The surface covered by this nanobody lay near the N terminus of its target, galectin-1-like isoform X1 from Notamacropus eugenii, where largely hydrophobic strands run into short loops. All structures were models, and computation alone decided whether a change strengthened, weakened or maintained binding.

Target: MGDPVGLVLGADSGDSRAEIHLKGLSLQSGAHIKIKGFIRADAKMFKVNLGKDEFNIGMQFSPHFNYFNAQNTVVYNSKIEGLLSKEEKETNFPFEDLHTIEVDFGFEEKQFTVRMQNSYEFMFPNRLELQKIDFMSVYGDFYVRRVDFM

Starting nanobody: QVQLQESGGGLVQAGGSLRLSCAASGQISSVKVYGWFRQAPGKEREFVALIIVALGATYYADSVQGRFTISRDNAETTVYLQMNSLKPEDTAVYYCAAAVPRPSIFAEDYDYWGQGTQVTVSS

Numbering ran sequentially along each chain. The nanobody met the target through CDR2 and CDR3, and each round mutated the current lead, initially this starting design.

Round one, Leu55Val/Ser104Asn, was predicted to be deleterious. Leu55 in CDR2 had rested on the target's Val5 and Phe149, while Ser104 in CDR3 only grazed target Leu7 and Val8. Valine may have been too short, but the variant could not be placed reliably.

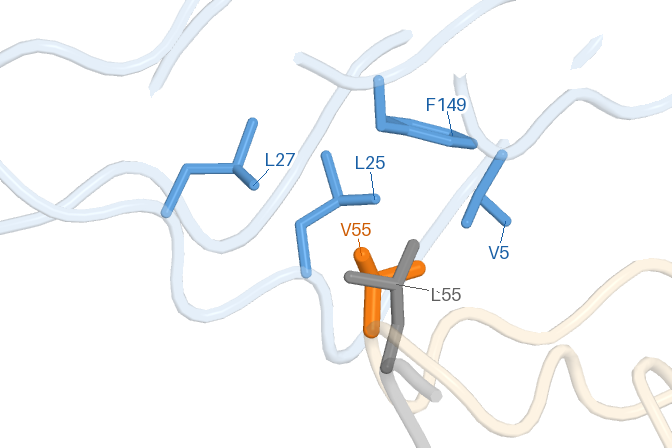
Leu55Val near target Val5, Leu25 and Phe149, with the old side chain gray, the new one orange and target residues blue. These views use one predicted model apiece and draw its polar contacts as dashes; the text counts only contacts that most of the models share.

Next, Ala57Tyr/Ile105Tyr was expected to reduce affinity sharply. Ala57 had touched target Leu25, and Ile105 had lain against target Leu9 while forming a backbone hydrogen bond with target Val8. Two aromatic rings may have crowded these sites, though no dependable model emerged.

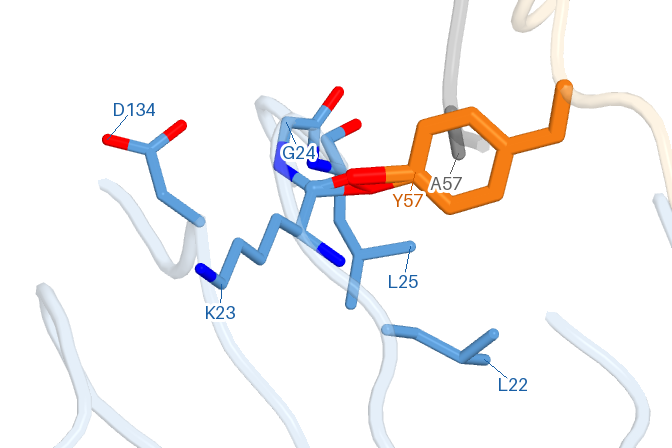
Ala57Tyr near target Lys23, Gly24 and Leu25.

For Ile52Phe/Ala57Tyr, the predicted effect was strongly negative. Ile52 in CDR2 had only brushed target Val5, and the new arrangement was uncertain. Tyr57 was common to two poor variants, which suggested limited room beside target Leu25 without proving it.

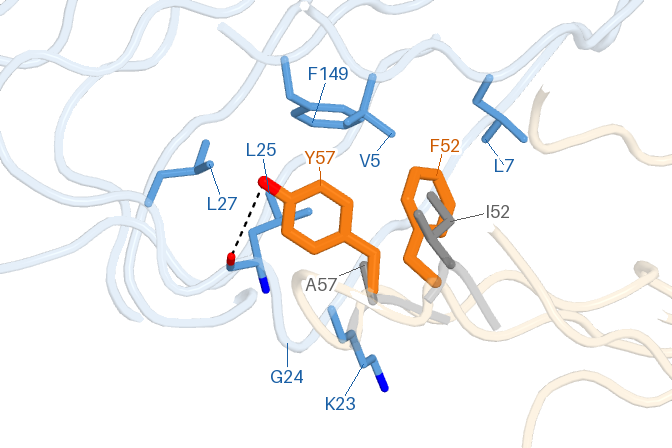
Ile52Phe/Ala57Tyr with target Val5, Leu7, Leu25 and Phe149.

Round four, Thr58Glu/Tyr59Thr in CDR2, was predicted to bind more tightly. Glu58 kept the backbone hydrogen bond to target Lys23 and now also leaned against that residue, whose positive charge could suit a glutamate. Tyr59 had spread over target Leu9, Ile20, His21 and Leu22. The smaller Thr59 packed only against Leu22 but gained a hydrogen bond to the His21 backbone. A well-placed polar contact may have outweighed broad aromatic coverage, although neither mutation was tested alone. Both entered the current lead.

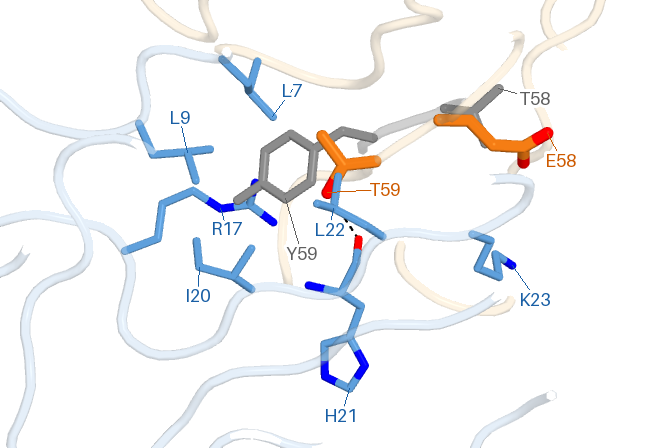
Thr58Glu/Tyr59Thr with target Leu9, Ile20, His21, Leu22 and Lys23.

Pro103Val/Phe106Arg, in CDR3, underperformed badly in silico. Pro103 had sat on target Gly6 and Leu7, its backbone bonded to target Val8, and Phe106 had covered target Val8 through Gly10. The variant's position was unresolved, but losing proline's rigidity and putting a charge on a nonpolar patch were both plausible costs.

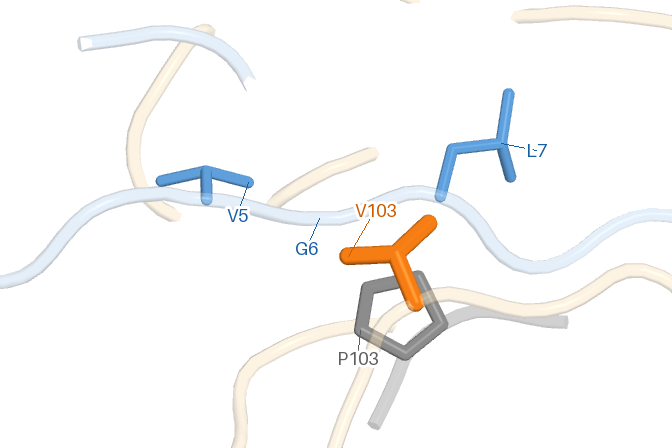
Pro103Val beside target Val5, Gly6 and Leu7.

With Ser104Leu/Phe106Tyr, binding was predicted to be much weaker. Leucine added bulk where serine had scarcely met the target, and tyrosine added a hydroxyl to the ring lying on target Val8 through Gly10. Without a trustworthy complex, the loss could not be assigned to either.

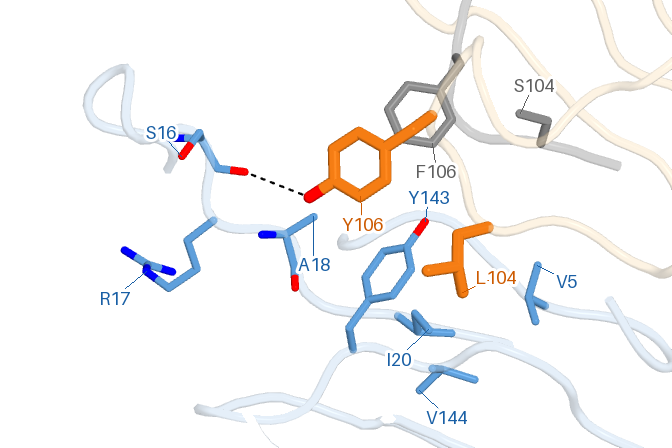
Ser104Leu/Phe106Tyr with target Val5, Arg17, Ile20 and Tyr143.

Round seven, Leu50Val/Pro103Phe, was predicted to be highly deleterious. Leu50 in CDR2 and Pro103 in CDR3 had both pressed on target Leu7. Shrinking one and enlarging the other perhaps spoiled that shared fit, though the modelling settled on no clear arrangement.

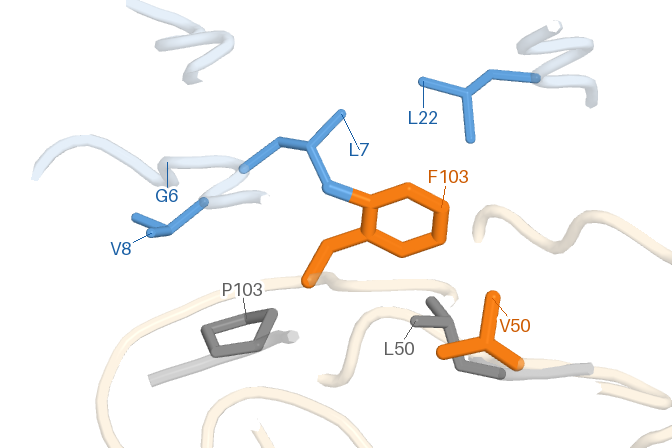
Leu50Val/Pro103Phe around target Gly6, Leu7 and Val8.

Leu55Val/Phe106Leu was expected to reduce affinity. In the current lead, Leu55 reached target Met1, Val5 and Phe149, whereas Val55 only skimmed target Gly24 and Leu25. Leu106 held target Val8 but gave up the phenylalanine's contacts with target Leu9 and Gly10. Both replacements remained hydrophobic, so reach and shape seemed to matter as well.

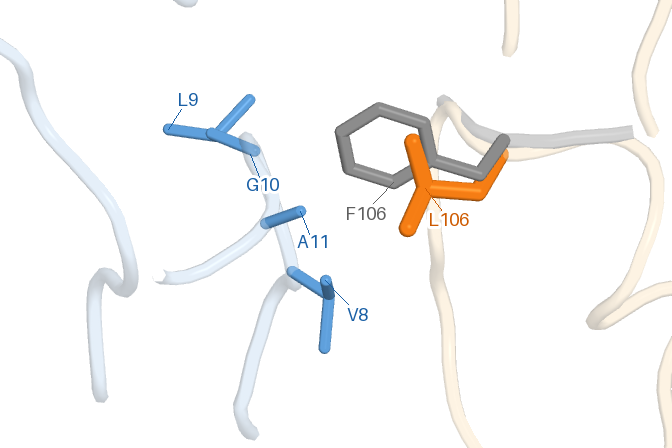
Phe106Leu over target Val8, Leu9, Gly10 and Ala11.

Arg102Gln/Ala107Pro, in CDR3, was expected to enhance affinity. Arg102 had lain on target Val8 with its positive charge close to target Arg146. Neutral Gln102 preserved the Val8 contact and hydrogen-bonded to Arg146, apparently exchanging repulsion for attraction. Position 107 made no lasting target contact before or after. Proline might have stiffened the loop, but its share could not be separated. Both mutations joined the current lead.

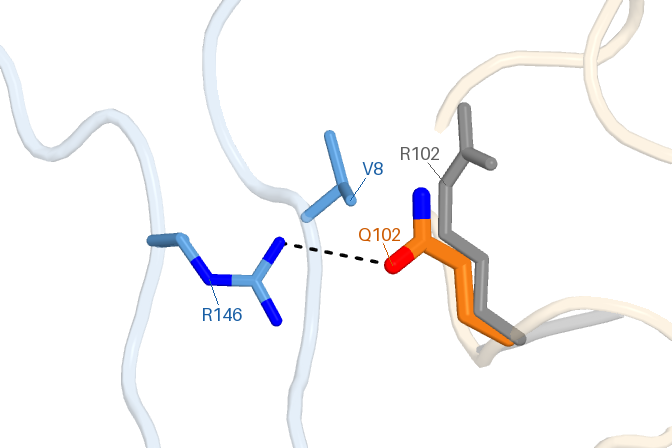
Arg102Gln with target Val8 and Arg146.

In round ten, the predicted effect of Pro103Val/Ile105Val was strongly negative. Both backbone hydrogen bonds to target Val8 survived, and Val105 still touched target Leu9, but Val103 kept target Leu7 while losing Gly6. Elsewhere, Leu50 and Ile52, which both packed against Leu7 in the lead, came away from it, and Gln102 no longer rested on Val8. These modest substitutions seemed to have loosened the surrounding interface.

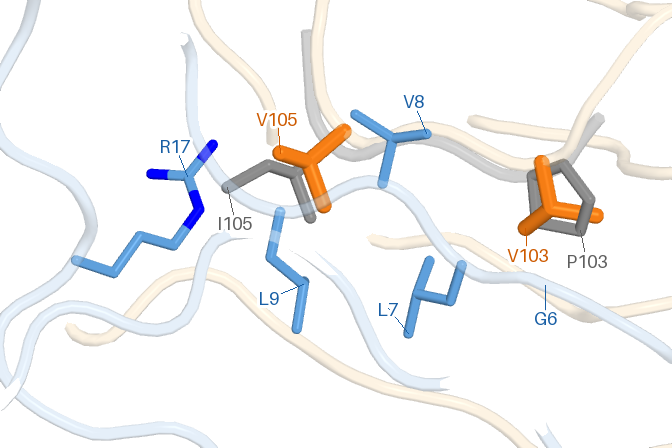
Pro103Val/Ile105Val along target Gly6 through Leu9.

Pro103Tyr/Phe106Leu was predicted to bind far more weakly. Tyrosine put a large ring where proline had fitted against target Gly6 and Leu7, and leucine replaced a ring that by now extended from target Val8 to Ala11. No reliable placement was found, so crowding and lost coverage remained inferences.

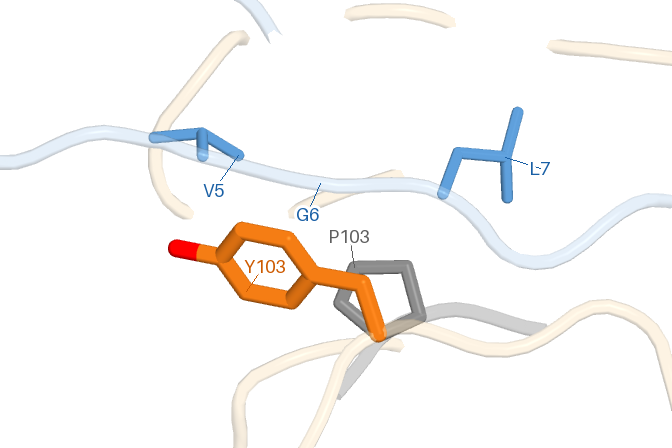
Pro103Tyr, laid onto the earlier design's pose, near target Val5, Gly6 and Leu7.

Then Thr59Arg/Phe106Val underperformed by a wide margin in silico. The pair replaced the threonine bonded to target His21 with a long cation and cut back the side chain covering target Val8 through Ala11. Either could have hurt, and the model was too uncertain to say which.

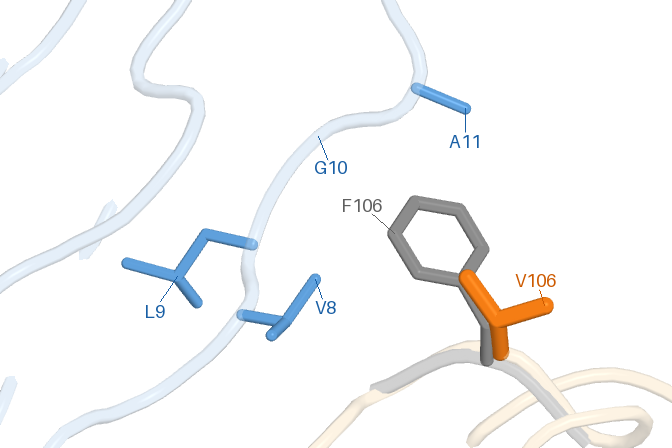
Phe106Val, overlaid on the earlier design's pose, with target Val8 through Ala11.

Gly56Met/Ser104Asp was predicted to be severely deleterious. Gly56 in CDR2 had only just met target Lys23 and Gly24, and Ser104 was similarly peripheral to target Leu7 and Val8. Those light contacts did not explain the loss, and the variant's geometry was doubtful. Both small residues may have served loop shape.

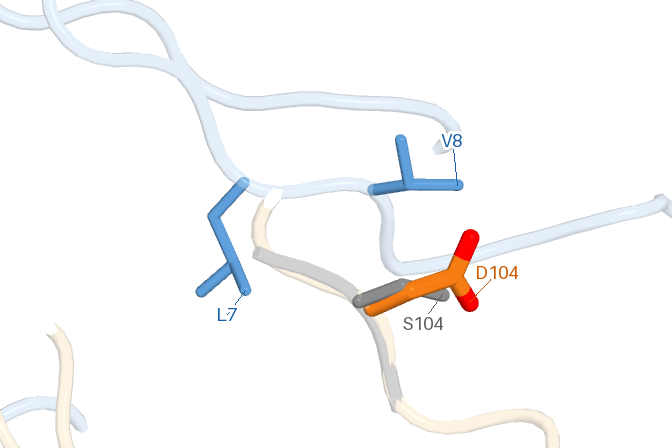
Ser104Asp, superimposed on the earlier design's pose, beside target Leu7 and Val8.

Round fourteen, Ala57Gly/Ser104Ile, was expected to reduce affinity greatly. Glycine removed the methyl group facing target Leu25, and isoleucine added a branched side chain within CDR3. No credible complex resulted. Asparagine, leucine, aspartate and isoleucine at position 104 had all appeared in poorer designs, hinting at a need for something small, though each came with another mutation.

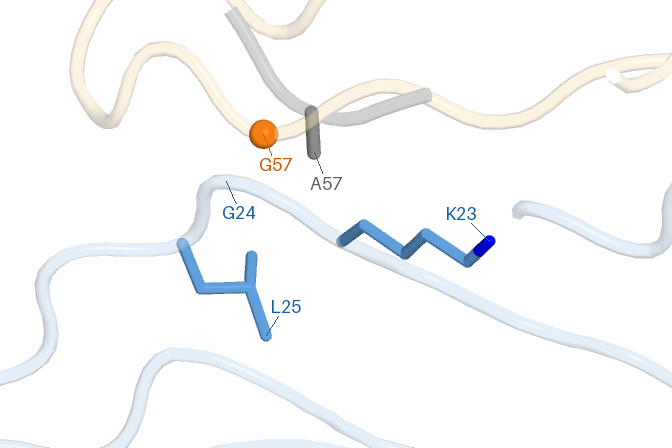
Ala57Gly beside target Lys23, Gly24 and Leu25.

For Ile52Gln/Ala54Leu in CDR2, the predicted effect was heavily negative. Glutamine brought a polar amide where isoleucine had rested on target Leu7, and leucine enlarged a residue that had hardly reached target Val5. Lost hydrophobic packing was a reasonable guess, with no firm model to confirm it.

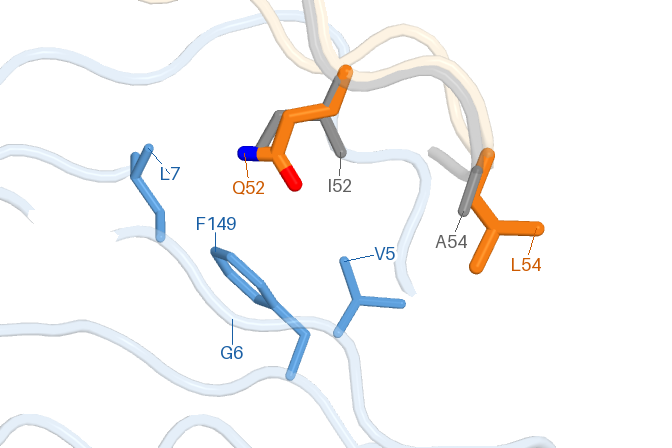
Ile52Gln/Ala54Leu, laid onto the earlier design's pose, with target Val5, Leu7 and Phe149.

Thr59Asp/Asp109Tyr was predicted to bind much more weakly. Asp109 in CDR3 had been marginal to target Val8, while Thr59 engaged target His21 and Leu22. The new contacts were undetermined, but aspartate, like arginine earlier, may have brought an unwelcome charge beside that leucine.

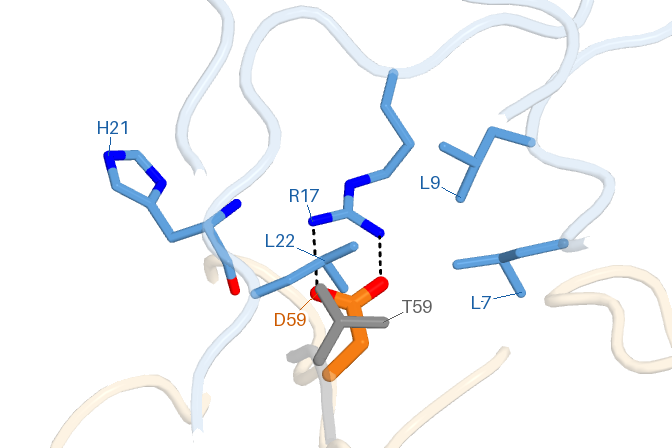
Thr59Asp near target Leu9, His21 and Leu22.

Leu50Trp/Glu58Lys fell far short of the current lead in silico. Tryptophan may have overfilled the space at target Leu7, and lysine put a positive charge where glutamate had adjoined target Lys23. The variant had no convincing orientation, leaving both explanations tentative.

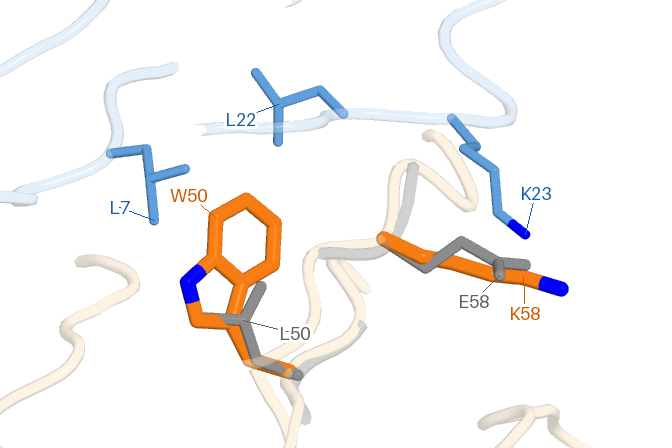
Leu50Trp/Glu58Lys, overlaid on the earlier design's pose, with target Leu7, Leu22 and Lys23.

The best design overall came from round nine and carried Thr58Glu/Tyr59Thr/Arg102Gln/Ala107Pro. It was predicted to bind far more tightly than the start, with moderate confidence in its interface, where framework Tyr60 also rested on target Lys23.

Final nanobody: QVQLQESGGGLVQAGGSLRLSCAASGQISSVKVYGWFRQAPGKEREFVALIIVALGAETYADSVQGRFTISRDNAETTVYLQMNSLKPEDTAVYYCAAAVPQPSIFPEDYDYWGQGTQVTVSS

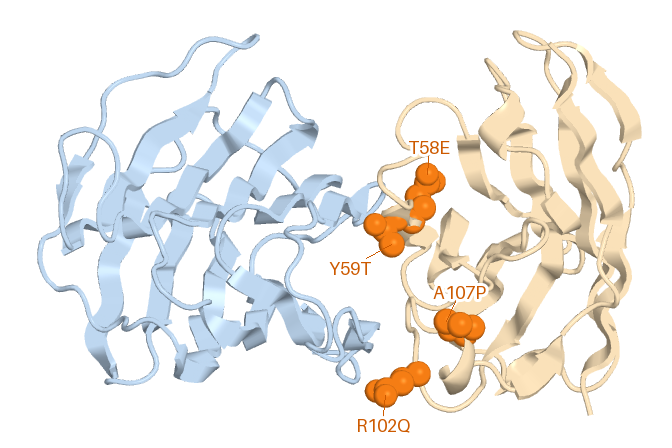
The final complex, with the target pale blue, the nanobody pale orange and side chains differing from the start as orange spheres.

Allowing for the fact that mutations always came in pairs, the predictions favored a closely fitted hydrophobic center. The nanobody's Leu50, Ile52 and Pro103 gathered around target Leu7, Leu55 reached target Val5 and Phe149, and the small Ala57 met target Leu25. Pro103 and Ile105 bonded to the backbone of target Val8, while Ile105 touched target Leu9 and the Phe106 ring covered target Val8 through Ala11.

Around that center, the predictions favored matched polar groups: an acidic residue at 58 beside target Lys23, a small hydroxyl-bearing residue at 59 by the target's His21 backbone, and a neutral amide at 102 facing target Arg146. They argued against placing positive charges near the target's basic residues, putting a charge at 59, trimming the hydrophobic anchors, replacing Pro103 or Phe106, and adding bulk at 50, 57 or 104.